Researcher: The target is a PIN domain-containing protein from Streptosporangiales: MARARSKLSAGTIVLDSEGLSRWCAADQRVTAIMREAQSNDFRVVVSAVTPIEAFDARVKSDRLRWHLPRLRVEPVTEEVSLRALELLRASGLHGHKYAIDAIVAATALHSVRPVIVLTSDEDDMRKLCGKAVRLVGV

The starting nanobody, numbered sequentially along its chain: QVQLQESGGGLVEAGGSLRLSCLGSGLTNSLIKTGWFRQAPGKEREFVASISRLIGYTNYADSVKGRFTISRDNAKNTVYLQMSSLKPEDTAVYYCAGWRDTDADVWGQGTQVTVSS

Modeller: All structures and binding outcomes here are computed, not measured.

Researcher: Does R53N with Y57R, both in CDR2, send binding up, down or flat?

Modeller: Far down, in the prediction. Originally Tyr57 rests against the target's Ala10, Asn40 and Phe42, while Arg53 only grazes the target's Glu36. The variant has no reliable pose. Losing the aromatic ring may matter, but the two mutations can't be separated.

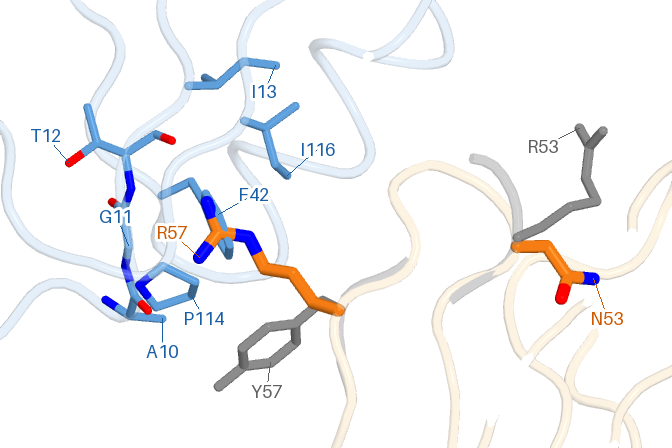
R53N and Y57R overlaid on the earlier pose near the target's Ala10, Phe42 and Pro114, with old side chains gray, new ones orange and target residues blue. In every panel, a dashed line is a polar contact in that particular model; the text goes by what most predictions agree on, which may be fewer bonds.

Researcher: Would G56Y with Y57R be preferred over the starting design?

Modeller: No, the start is predicted to bind far better. Gly56 lies at the fringe of the target's Glu36 and Arg134, and the variant can't be placed confidently. Both pairs share Y57R, making it a suspect, though bulk at 56 could also hurt.

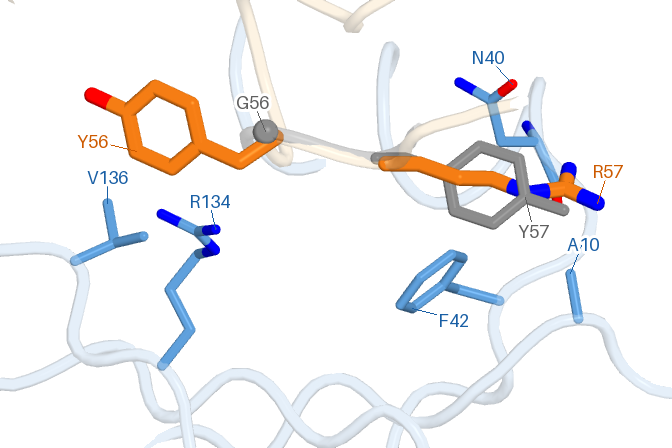
G56Y and Y57R overlaid on the earlier pose near the target's Asn40, Phe42 and Arg134.

Researcher: Would swapping in D101W, in CDR3, improve our hit?

Modeller: No, it is a predicted setback. Asp101 has no stable contact to lose and the variant's pose is uncertain, so contacts don't explain this.

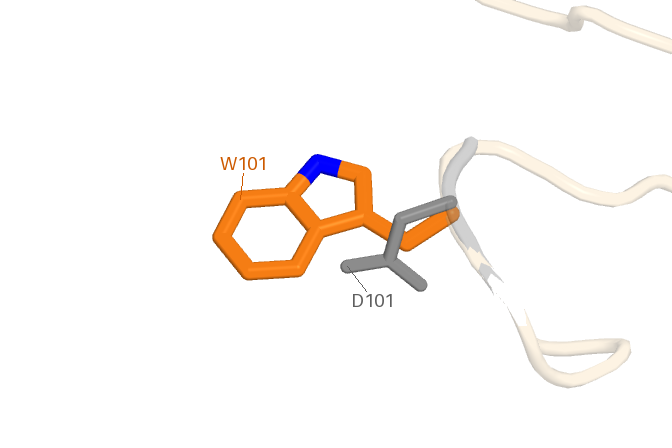
D101W, with no target residue close enough to draw.

Researcher: Does K33N, in CDR1, outperform the start?

Modeller: Yes, by a large predicted margin, and it becomes the working design. Lys33 makes no lasting contact, whereas Asn33 hydrogen-bonds to the target's Asn40. The pose shifts: Ile32 gains the target's Glu36 and Ser39, framework Phe37 reaches its Ala4, and Ile55 leaves its Phe42. A short, neutral amide probably fits better than a long, charged lysine.

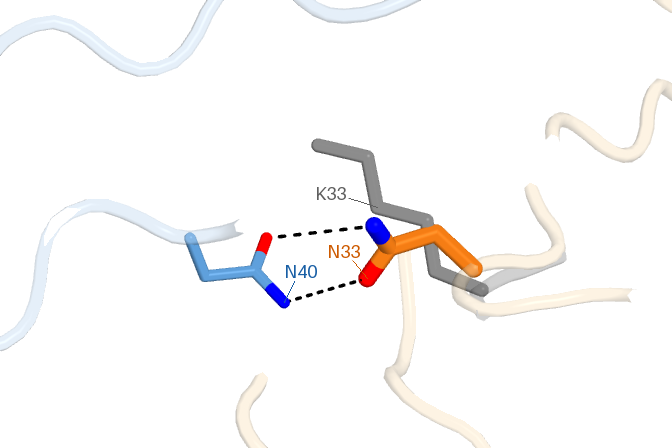
K33N beside the target's Asn40, with the old binder overlaid on the new pose.

Researcher: Up, down or flat for T102K in CDR3?

Modeller: Up, as modelled, so it joins the working design. Thr102 has no consistent partner, while Lys102 forms a salt bridge with the target's Asp41. Its reach and positive charge likely account for the gain.

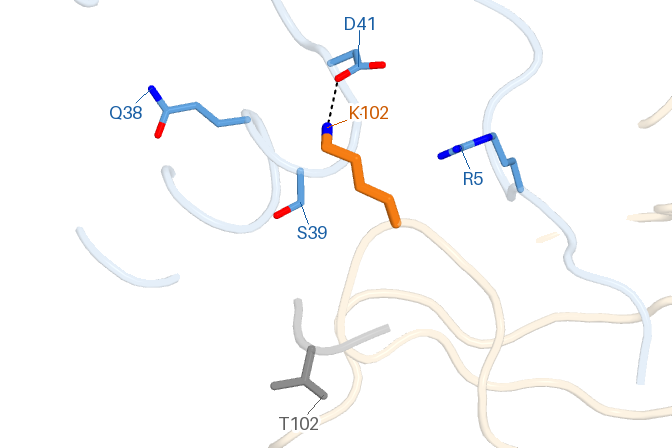
T102K near the target's Arg5, Ser39 and Asp41, with the old binder overlaid on the new pose.

Researcher: Would I32S be preferred over the working design?

Modeller: No, the working design is expected to bind better. Ile32 lies against the target's Glu36 and Ser39, which serine hardly reaches. Even polar residues offer carbon surfaces, and serine seems too small to cover them.

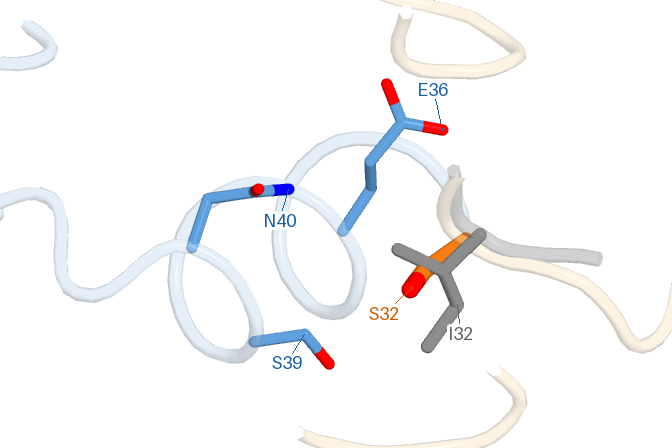
I32S near the target's Glu36, Ser39 and Asn40.

Researcher: Would switching to S52R with R53Y improve our hit?

Modeller: No, the prediction is a large setback. Ser52 and the backbone of Arg53 both hydrogen-bond to the target's Glu36, and the variant finds no dependable pose. Arginine may be too big at 52 despite its complementary charge, but neither mutation is isolated.

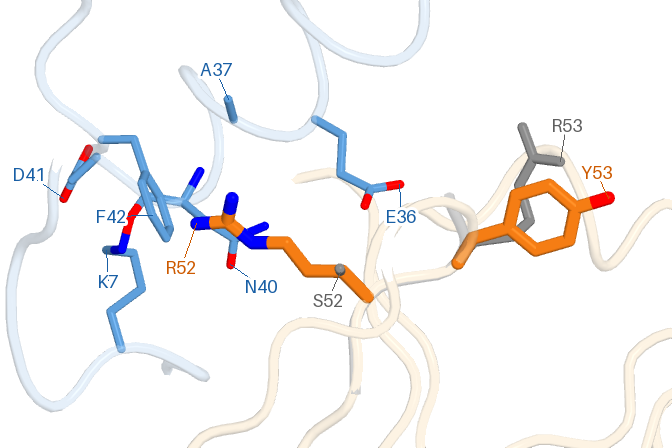
S52R and R53Y overlaid on the earlier pose near the target's Glu36, Asn40 and Phe42.

Researcher: Does R53H outperform the working design?

Modeller: No, they are predicted to perform alike, and Arg53 stays. Histidine keeps the backbone hydrogen bond to the target's Glu36, and Lys102 adds contact with its Ser39. A bond through the backbone plausibly makes this swap easy to tolerate.

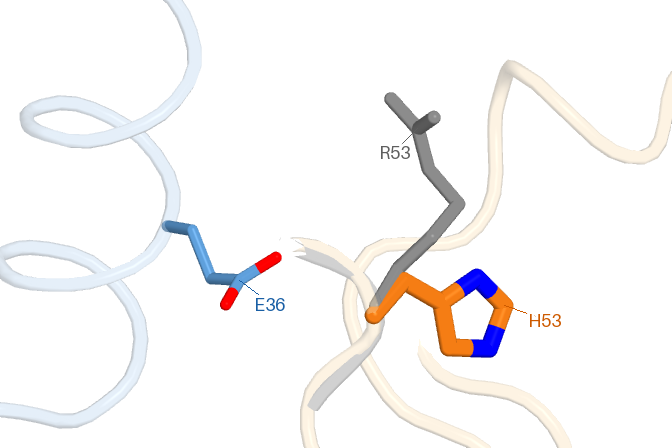
R53H beside the target's Glu36.

Researcher: Which way does binding go with S52P and G56A?

Modeller: Far down, by prediction. Pro52 still touches the target's Glu36 but lacks serine's hydroxyl and loses the hydrogen bond. Ala56 gains a backbone bond to the target's Arg134, while Ile55 loses its own, along with contact with the target's Ile33. Either mutation could be distorting the loop.

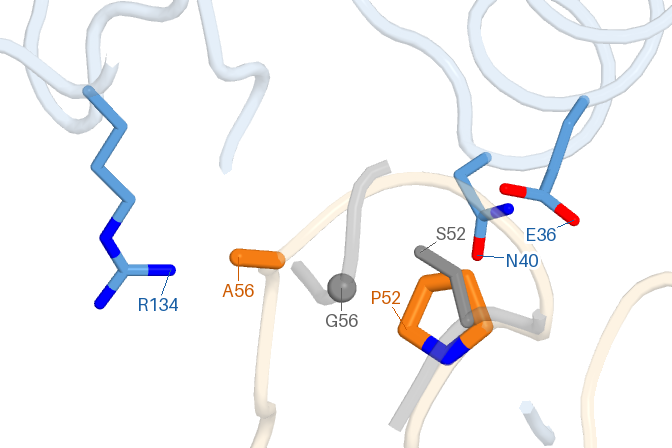
S52P and G56A near the target's Glu36, Asn40 and Arg134.

Researcher: Would L54V, in CDR2, be preferred?

Modeller: No, predicted binding favors the working design. Leu54 covers the target's Ala32, Ile33 and Glu36. The shorter valine keeps the backbone bond to Glu36 but misses Ala32. The pose shifts and Ile55 loses the target's Ala37 and Ile116, which new contacts from Asn33 and Tyr57 apparently don't offset.

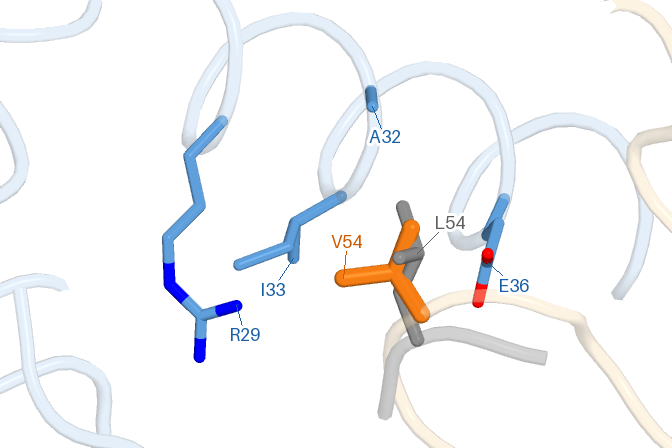
L54V near the target's Ala32, Ile33 and Glu36.

Researcher: Would L54H improve our hit?

Modeller: No, it is a large computed setback. Histidine retains the target's Ala32 and Glu36, backbone bond included, but loses its Ile33, although Lys102 picks up its Ser39. Together with valine, this suggests that 54 needs both leucine's reach and its hydrophobicity.

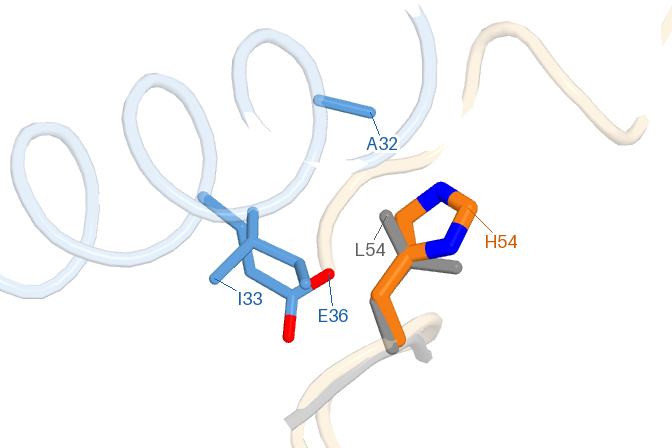
L54H near the target's Ala32, Ile33 and Glu36.

Researcher: Does I55T with K102R outperform the working design?

Modeller: No, it is predicted to underperform badly. Ile55 nestles among the target's Ile33, Glu36, Ala37 and Ile116, and Lys102 pairs with its Asp41. The variant has no trustworthy pose. Arginine keeps the charge, so a polar threonine in that greasy patch is the likelier cause, though this is unproven.

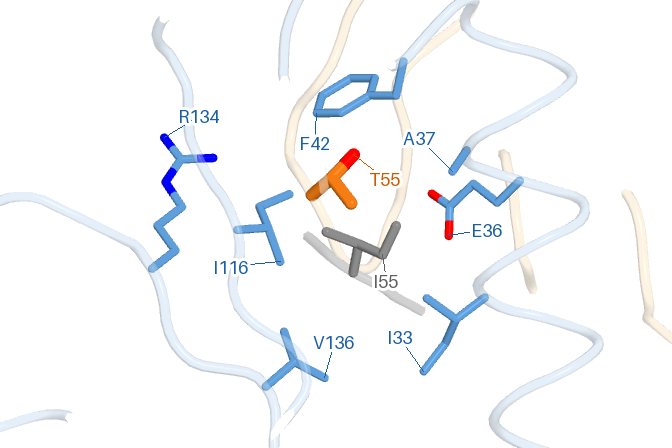
I55T near the target's Ile33, Ala37, Phe42 and Ile116.

Researcher: Up, down or flat for I55V with D103N?

Modeller: Down, in the model. Val55 keeps backbone bonds to the target's Glu36 and Arg134 and touches its Ile116 and Val136, but no longer packs against Ile33, Glu36 or Ala37. In CDR3, neutral Asn103 loses Asp103's salt bridges to the target's Arg3 and Arg5. Either loss could be responsible.

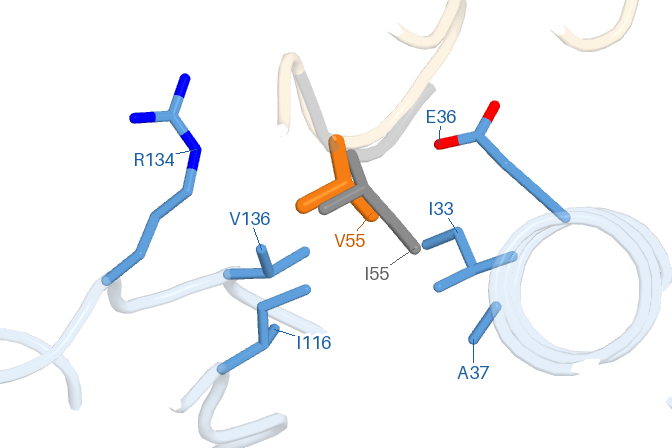
I55V near the target's Ile33, Ala37, Ile116 and Val136.

Researcher: Would N59I, in CDR2, be preferred?

Modeller: No, neither is predicted to bind better, so Asn59 stays. It touches the target's Leu8, whereas Ile59, in a shifted pose, only brushes its Arg5. That contact seems to matter little.

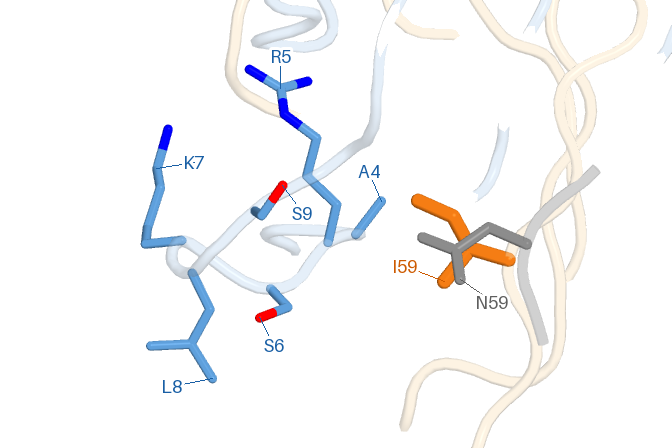
N59I near the target's Arg5 and Leu8.

Researcher: Would adopting I55M with D101W improve our hit?

Modeller: Yes, it is a predicted improvement, and both enter the working design. Flexible Met55 keeps isoleucine's contacts and adds the target's Phe42. Unlike the idle Asp101, Trp101 spreads over the target's Arg35, Gln38 and Ser39, with a backbone bond to Ser39, which Lys102 now also touches. D101W alone fared worse in the starting design, so its effect may depend on the other mutations. Neither change can take sole credit.

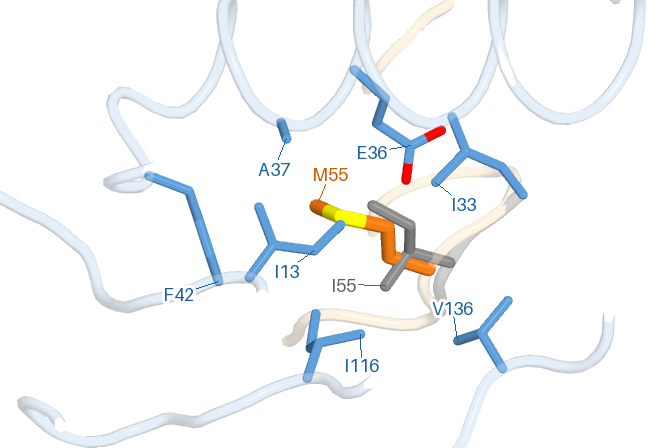
I55M near the target's Ile33, Ala37, Phe42 and Ile116.

Researcher: Does I32V with R100Y outperform the working design?

Modeller: No, their predicted binding is alike, and neither mutation is kept. Val32 preserves isoleucine's contacts with the target's Glu36 and Ser39. In CDR3, Tyr100 makes a backbone bond to the target's Arg35, which Arg100 only skims, but Trp101 loses its bond to Ser39. The trade may simply cancel out.

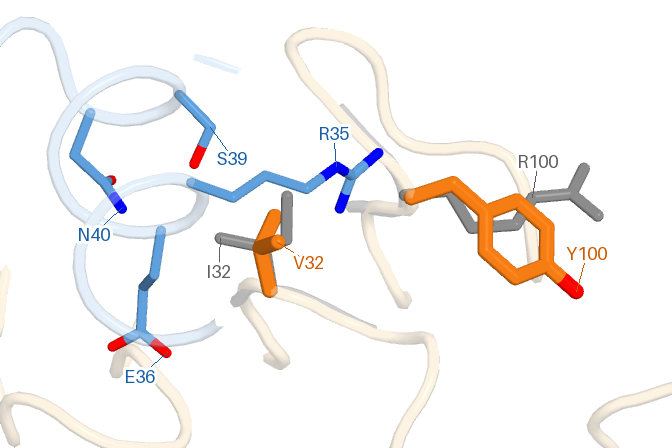
I32V and R100Y near the target's Arg35, Glu36 and Ser39.

Researcher: How does Y57S affect binding: up, down or flat?

Modeller: Far down, according to the prediction. Tyr57 now leans on the target's Asn40, Phe42 and Pro114, and with serine no convincing pose emerges. This single mutation suggests the ring is an anchor, consistent with both Y57R designs.

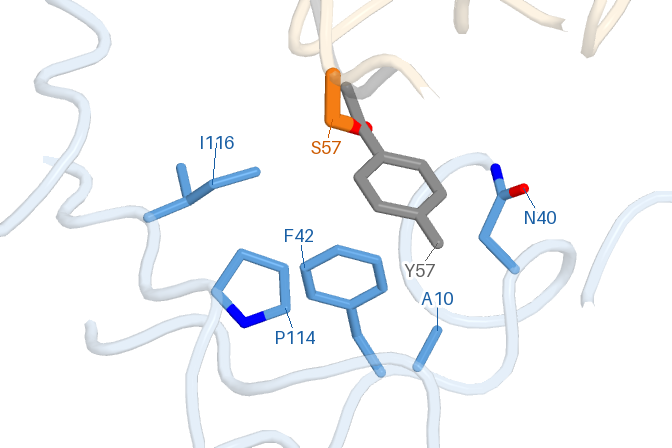
Y57S overlaid on the earlier pose near the target's Asn40, Phe42 and Pro114.

Researcher: Which design is best overall?

Modeller: The one carrying K33N, I55M, D101W and T102K, with a confidently modelled interface and far better predicted binding than the start: QVQLQESGGGLVEAGGSLRLSCLGSGLTNSLINTGWFRQAPGKEREFVASISRLMGYTNYADSVKGRFTISRDNAKNTVYLQMSSLKPEDTAVYYCAGWRWKDADVWGQGTQVTVSS

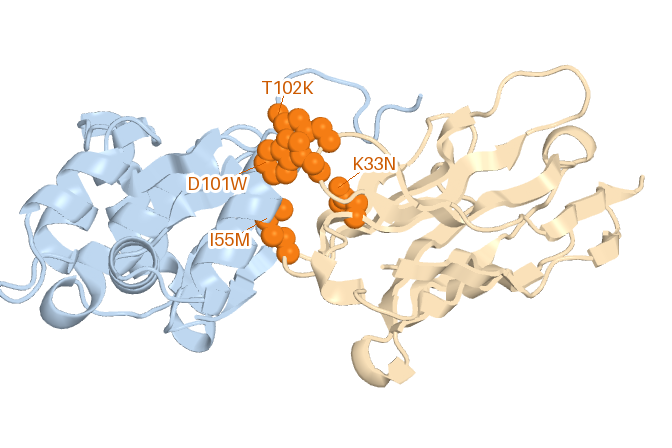
The final complex, with the target pale blue, the binder pale orange and side chains that differ from the start as orange spheres.

Researcher: What does this target want from a binder?

Modeller: The predictions favor a CDR2 that grips the helix around the target's Glu36 through Ser52's hydroxyl and backbone hydrogen bonds. They favor leucine at 54, a long hydrophobic residue such as methionine at 55, and tyrosine at 57 against the target's Phe42 and Pro114.

In CDR1, they favor a branched hydrophobe at 32 and asparagine at 33 for the target's Asn40. In CDR3, they favor lysine at 102 for the target's Asp41, despite its Arg5 nearby, and tryptophan at 101 in the company of the other retained mutations.

Binder positions 53, 59 and 100 tolerate some change. The predictions argue against shrinking 32, putting a shorter or polar residue at 54, or removing the ring at 57. Replacing Ser52 or Gly56, putting threonine or valine at 55, and neutralizing Asp103 also look risky, though that evidence comes only from paired mutations.